Biochemist: What is the starting design, and how does it sit? The target is a STAS domain-containing protein from Streptosporangiales, possibly just one domain of it, and the binder is a nanobody, numbered sequentially along its chain.

Target: MYDRRPPRSRMTFETDDRARVTLVSHPFGLRITGEIDRGNRHLLAGALTWALLAGSHDIRLDLSGLTFIDVAGMRLIVTAAARLSSDREVILDPISPAVRRVLSLTGWDQAPGLRVCS

Starting nanobody: QVQLVESGGGLVQAGGSLRLSCAASGRTSSIKTMAWFRQAPGKEREFVAAVLGRPIRPYADSVKGRFTISRDNAKNTVFLQMNSLKPEDTAVYYCAAGNKVGWPDDPDNYPYWGQGTQVTVSS

Structure prediction before any mutation:
């Protein structure tokens, strides 16, 4: 019996002119592209909340297309990772230079429940 | 126990607009998500749009940019504003509601369904 949840190619959450957040089913998680700042961080927060509640697997974030994120935006990701049960992680894979810069400045690459892949 | 009643369907020319409404009654305090699905003759029911308790409003790719879902903050009514309508949008539109967070396009996440309202888009 091959009755698995069928792959969902993509679904888009709300976006604005500067960012797009996409649901990804395989692997379970989100793809985030563009720029995240004070004006649209609520979209990222909503998507992370959905991922926390909707699945039981690790949450993989494809951040390769994320060209800007501020410290407050990165804090949303770190906070989501800290809220997971001990058998789940938030996995940043791949990351962009903007994400690497913020992780270097904050030291959050070692945060609980977070795993960073390059 | 929740009852959902759709309204606002009808006949419209291509390029036109319609606004669908869905009123929920009964034990509505448990509703976490509300969604619109549609079914054209001879086709499977397909996801259109949902409101997931927060500012999260996923849309099917076929309607992105043309349709807007919204929910009254009193939580009893959801709307679907449909602009730039095309003949392929012709379908029965169903309102659905669920009490748990899950994949918005999975019908199994929605225990409550309306009877549907017909939307017909003429060329």
């Amino acid at each position: 019996m091959y009755d698995r949840r069928p792959p969902r190619s993509r679904m888009t959450f709300e976006t604005d002119d500067r960012a797009r957040v996409t649901l990804v089913s395989h692997p379970f998680g989100l793809r985030i592209t563009g720029e995240i700042d004070r004006g649209n961080r609520h979209l990222l927060a909503g998507a992370l909340t959905w991922a926390l509640l909707a699945g039981s697997h690790d949450i993989r974030l494809d951040l390769s297309g994320l060209t800007f994120i501020d410290v407050a935006g990165m804090r949303l990701i770190v906070t989501a990772a800290a809220r997971l049960s001990s058998d789940r992680e938030v996995i940043l894979d791949p990351i962009s230079p903007a994400v690497r810069r913020v992780l270097s400045l904050t030291g959050w690459d070692q945060a609980p429940g977070l795993r960073v892949c390059s | 126990q929740v009852q959902l009643v759709e309204s606002g369907g009808g006949l419209v020319q291509a390029g036109g607009s319609l606004r669908l409404s869905c009123a929920a009654s009964g034990r509505t305090s448990s509703i976490k998500t509300m969604a619109w699905f549609r079914q054209a003759p001879g086709k499977e029911r397909e996801f259109v749009a949902a409101v997931l308790g927060r500012p999260i409003r996923p849309y099917a790719d076929s309607v992105k940019g043309r349709f807007t879902i919204s929910r009254d903050n009193a939580k009893n009514t959801v709307f679907l504003q449909m602009n730039s309508l095309k003949p392929e949008d012709t379908a029965v539109y169903y309102c659905a509601a669920g009490n748990k967070v899950g994949w918005p396009d999975d019908p199994d996440n929605y225990p409550y369904w309306g009877q549907g309202t017909q939307v017909t888009v003429s060329s």

Structural biologist: The structures and binding effects are all predictions and may be mistaken. The binder's CDR2 lies against the target's strand residues M11 and F13 and helix residue G46, with framework F47 and K64 touching the same strand. CDR3 covers the target's L23 and helical W50, L53 and A54, and forms salt bridges with its R5 and R8.

Biochemist: Does G102L, in CDR3, make a better or a worse binder?

Structural biologist: A worse one, by prediction. The glycine's backbone hydrogen-bonds to the target's W50, and with leucine the binder finds no reliable placement. Such a close approach may leave no room for a side chain.

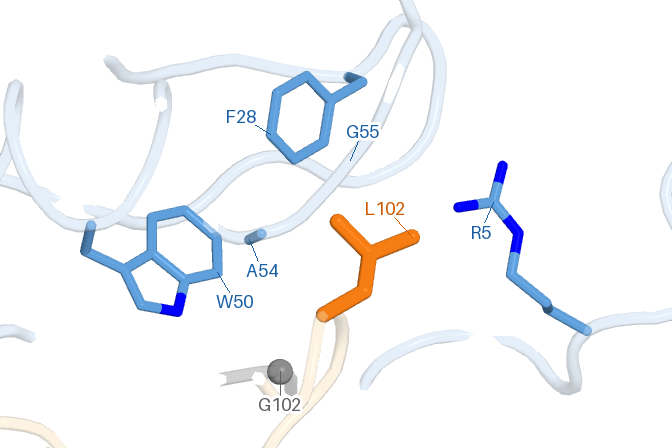
G102L near the target's F28, W50 and A54, with the old residue gray, the new one orange and target residues blue. Each close-up shows one of several predicted models, with close polar atoms joined by dashes; the text goes by what most predictions agree on, which may be fewer bonds.

Biochemist: What would you anticipate from I56E in CDR2 with D105Y in CDR3?

Structural biologist: A predicted decline. I56 rests on the target's F13 and G46, while D105 touches its M11 and pairs with R8. The variant's pose is uncertain. Burying a charge against nonpolar surface is usually costly, but either mutation could be responsible.

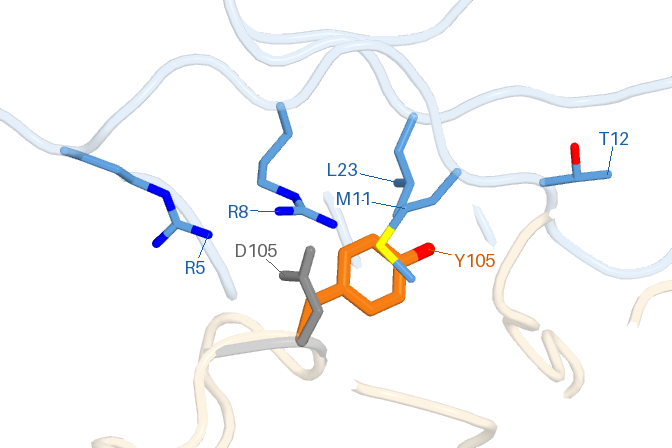
D105Y near the target's R8 and M11, with the variant laid onto the parent's pose.

Biochemist: Does W103L with D106I, both in CDR3, at least match the parent, our best design so far?

Structural biologist: No, it is expected to fall short. W103 spans the target's R8, L23, S25, F28 and W50, and D106 forms a salt bridge with its R5. Without a dependable pose, I can't separate the smaller side chain from the lost charge.

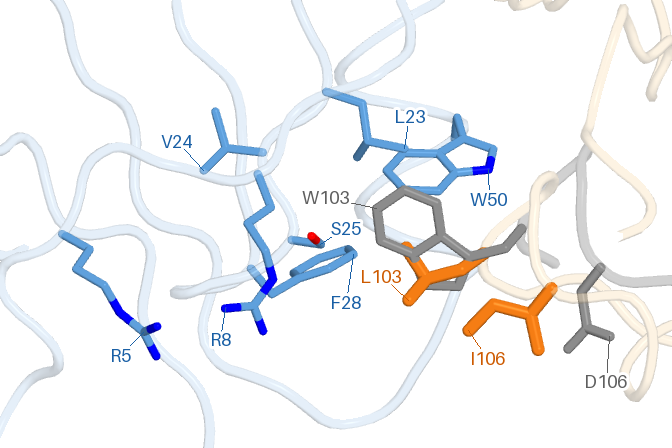
W103L and D106I near the target's R5, R8, L23, F28 and W50.

Biochemist: Would T33V in CDR1 with P55R in CDR2 bind more weakly or more strongly?

Structural biologist: More strongly, the prediction says, so this becomes the parent. T33 has no lasting contact, whereas valine meets the target's W50. Position 55 only grazes the target's H42 either way. The binder's L52 and I56 also gain W50, I56 adds T49, and W103 leaves W50. Swapping a hydroxyl for a methyl plausibly suits that aromatic ring, though neither mutation is seen alone.

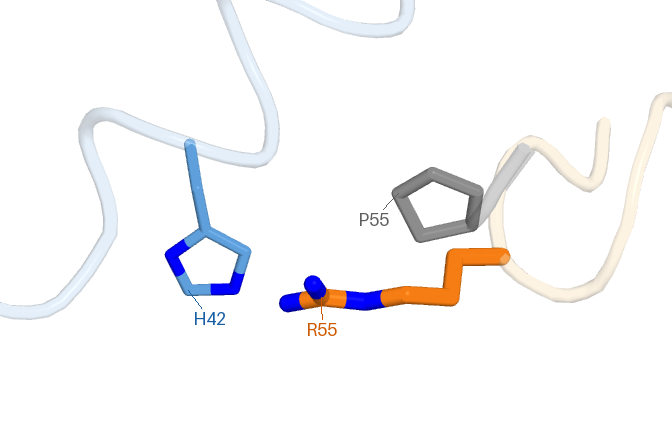
P55R beside the target's H42.

Biochemist: Would I56H with R57S, in CDR2, hurt binding?

Structural biologist: Yes, it's predicted to. Histidine keeps the target's G46, T49 and W50 but loses F13. The parent's R57 holds the target's E14 by a salt bridge and a backbone hydrogen bond; serine gives up both and just brushes F13. The binder's framework D61 also releases the target's R10, and W103 leaves R8. Both mutations may contribute to this loosening.

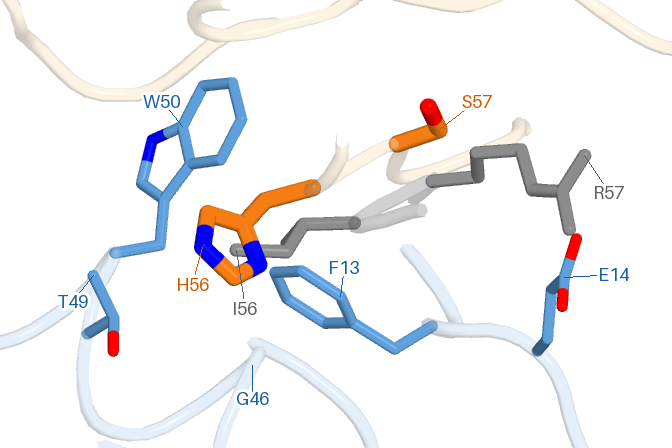
I56H and R57S near the target's F13, E14, T49 and W50.

Biochemist: Is L52A in CDR2 with D106P in CDR3 better or worse?

Structural biologist: Far worse, as modelled, with no trustworthy pose. L52 leans on the target's W50, and D106 now pairs with both its R5 and R8. Alanine may be too short to reach the ring, or proline may distort the loop.

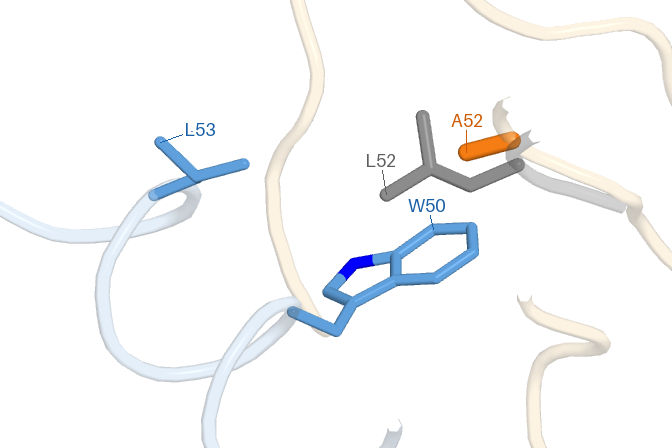
L52A near the target's W50 and L53, with the variant laid onto the parent's pose.

Biochemist: What do you expect from D105S alone?

Structural biologist: Essentially no change in predicted binding, so the parent stays. Serine loses the salt bridge to the target's R8 and scarcely reaches M11. The binder's W103 trades R8 for S9, and D61 lets go of R10. That salt bridge seems dispensable, perhaps because water competes well for such charges.

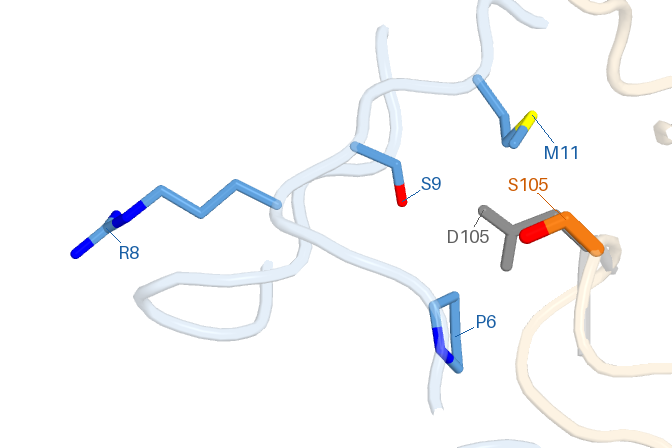
D105S near the target's R8, S9 and M11.

Biochemist: Does D106L reach the parent's level?

Structural biologist: Yes, it is predicted to roughly match it, without replacing it. Leucine lies against the target's R5 but forfeits the salt bridges to R5 and R8, and the binder's D105 loses its own to R8. Again, pairing with these arginines appears to add little.

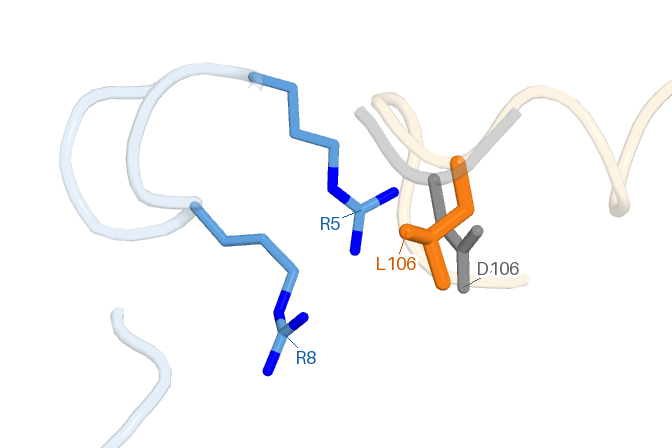
D106L beside the target's R5 and R8.

Biochemist: Is W103T weaker or stronger?

Structural biologist: Stronger, by prediction, and it is the new parent. Tryptophan covers the target's R8, M11, L23, V24, S25 and F28, while threonine only skims M11 and A54. The binder's D105 also loses its salt bridge to R8. The contacts don't explain the gain, though the bulky ring might hinder the seating of nearby residues.

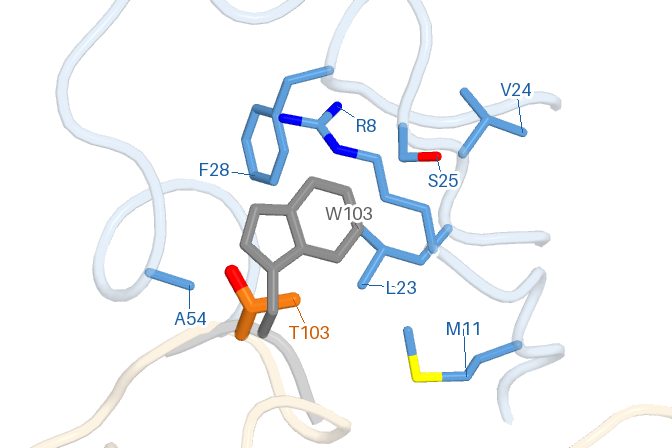
W103T near the target's M11, L23, F28 and A54.

Biochemist: Does V51G, in CDR2, harm binding?

Structural biologist: Yes, severely in the prediction, and no clear pose emerges. V51 hardly reaches the target's W50, so lost contact is a poor explanation. Valine may instead support the shape of CDR2, which a flexible glycine would loosen.

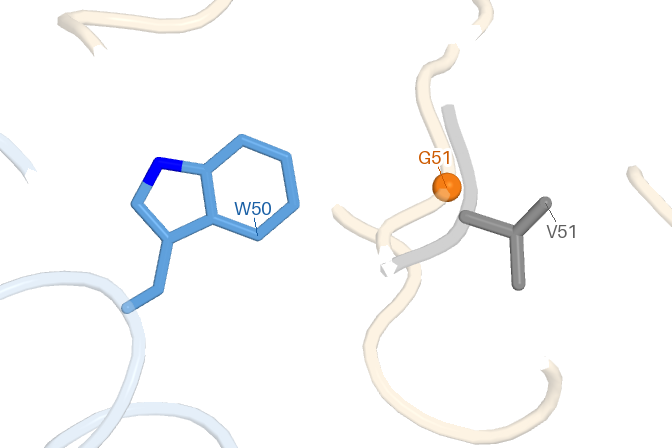
V51G near the target's W50.

Biochemist: How do you judge P58F in CDR2 together with G102L?

Structural biologist: It is computed to be a much worse binder, with no settled placement. P58 touches the target's F13 and W50, and G102 supplies the backbone hydrogen bond to W50. Since G102L is unfavorable alone in the starting design, this says little about phenylalanine.

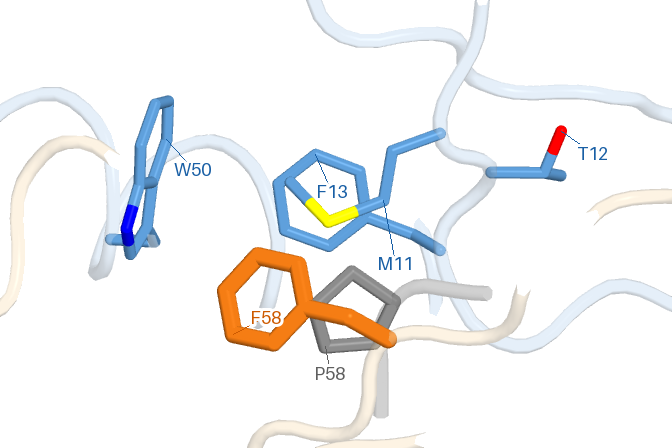
P58F near the target's M11, F13 and W50.

Biochemist: What outcome do you anticipate for R57K with D105I?

Structural biologist: A large predicted decline. Lysine preserves the salt bridge and backbone bond to the target's E14. Isoleucine keeps its M11 but loses the hydrogen bond that D105 makes to S9 in this parent. That casts suspicion on isoleucine, though so small a contact change hardly accounts for the drop.

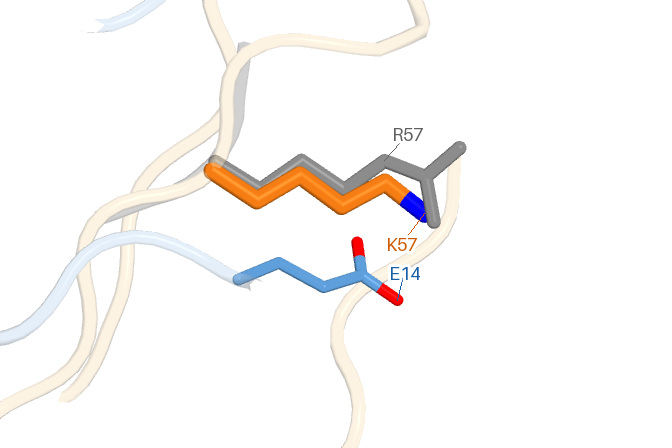
R57K beside the target's E14.

Biochemist: Is Y59T, at the end of CDR2, at least as good as the parent?

Structural biologist: No, its predicted binding falls short. Both residues bond backbone to backbone with the target's T12. The binder's P58 and D61 gain contact with M11, but R57 loses its backbone bond to E14. Tyrosine may help keep this stretch aligned with the target's strand.

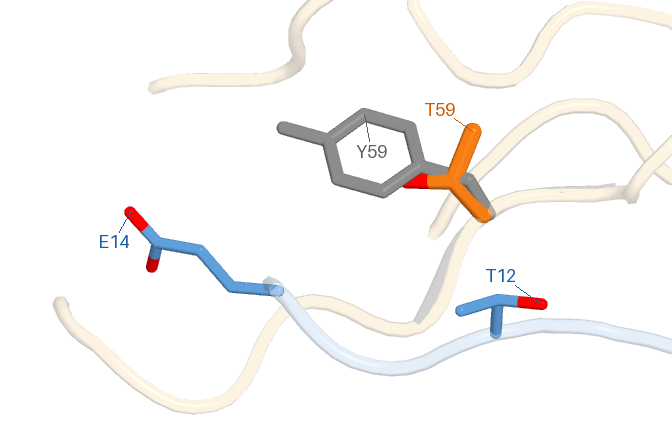
Y59T near the target's T12 and E14.

Biochemist: Would P104M with D105Y, in CDR3, weaken or strengthen binding?

Structural biologist: Weaken it greatly, by prediction, leaving the pose unresolved. P104 nestles against the target's M11, L23 and W50, and D105 contacts its S9 and M11. Methionine may cost the loop its rigidity, but D105Y appears in an earlier losing pair too, so the blame is unclear.

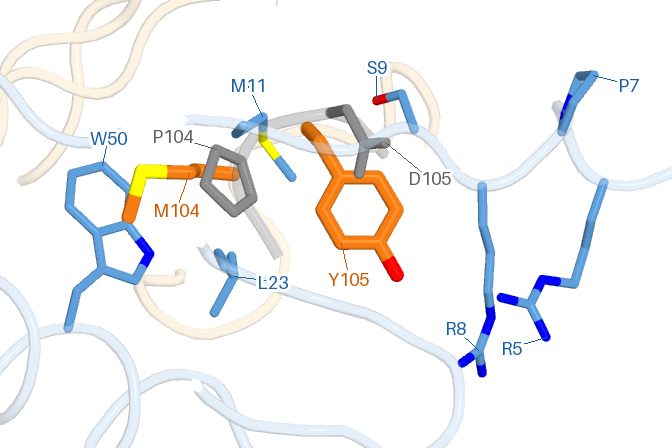
P104M and D105Y near the target's S9, M11, L23 and W50, with the variant laid onto the parent's pose.

Biochemist: Would I56L hurt?

Structural biologist: Yes, the predicted loss is large, and the variant has no convincing pose. I56 fits against the target's F13, G46, T49 and W50. Leucine is similarly hydrophobic but branches farther from the backbone, so shape probably matters here. The variants containing glutamate or histidine fit that reading.

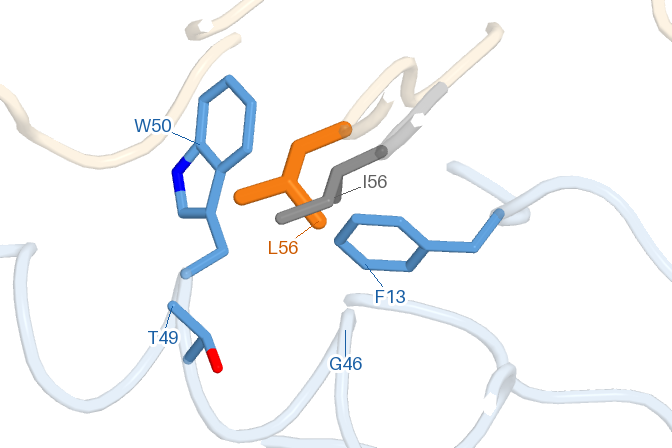
I56L near the target's F13, G46, T49 and W50.

Biochemist: Does P58I make the binder better or worse?

Structural biologist: Far better, as predicted, and it becomes the parent. Proline touches the target's F13 and W50; isoleucine keeps both and adds M11, T12 and L23. The binder's A50 also reaches W50, and D61 gains a hydrogen bond to the backbone of T12. Isoleucine seems to fill a hydrophobic space between the strands and helix that proline only partly occupies.

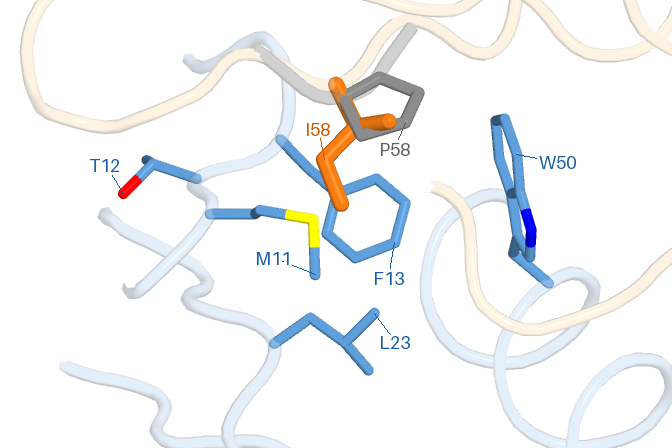
P58I among the target's M11, T12, F13, L23 and W50.

Biochemist: What would you expect from R57K with D105K?

Structural biologist: About the same predicted binding, so the parent stands. K57 retains the interactions with the target's E14. K105 still touches M11 but loses R8, which D105 pairs with again in this parent. Even a charge reversal appears tolerable there. This also points toward D105I in the earlier R57K pair, although the parents differ.

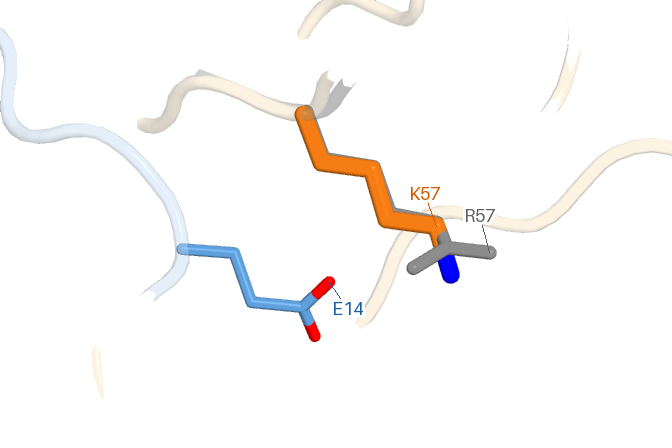
R57K next to the target's E14.

Biochemist: Which design is best overall?

Structural biologist: The one carrying T33V, P55R, P58I and W103T. It is predicted to bind far better than the start, with a confidently modelled interface.

Final nanobody: QVQLVESGGGLVQAGGSLRLSCAASGRTSSIKVMAWFRQAPGKEREFVAAVLGRRIRIYADSVKGRFTISRDNAKNTVFLQMNSLKPEDTAVYYCAAGNKVGTPDDPDNYPYWGQGTQVTVSS

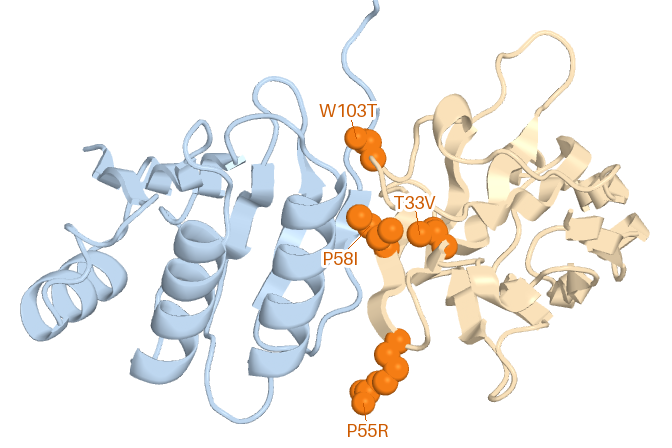
The final complex, with the target pale blue, the binder pale orange and side chains that differ from the start as orange spheres.

Biochemist: So what does this target want from a binder?

Structural biologist: The predictions favor well-fitted nonpolar side chains around the target's W50, F13, M11 and L23. The binder's I56 and I58 are central, supported by V33, F47, A50, L52, V101 and P104. They also favor backbone pairing along the target's R10, T12 and E14, through the binder's D61, Y59 and R57. D61 adds a salt bridge to the target's R20, and either arginine or lysine at binder position 57 complements E14.

In CDR3, they favor glycine at 102 and threonine over tryptophan at 103. Salt bridges to the target's R5 and R8 look optional: binder position 106 accepts leucine, and 105 accepts serine or, alongside R57K, lysine. Every variant with a large hydrophobic residue at 105 fares worse, though each carries a second mutation. The clearest changes to avoid are V51G, I56L, Y59T and G102L, which probably disturb the binder's shape or its close fit.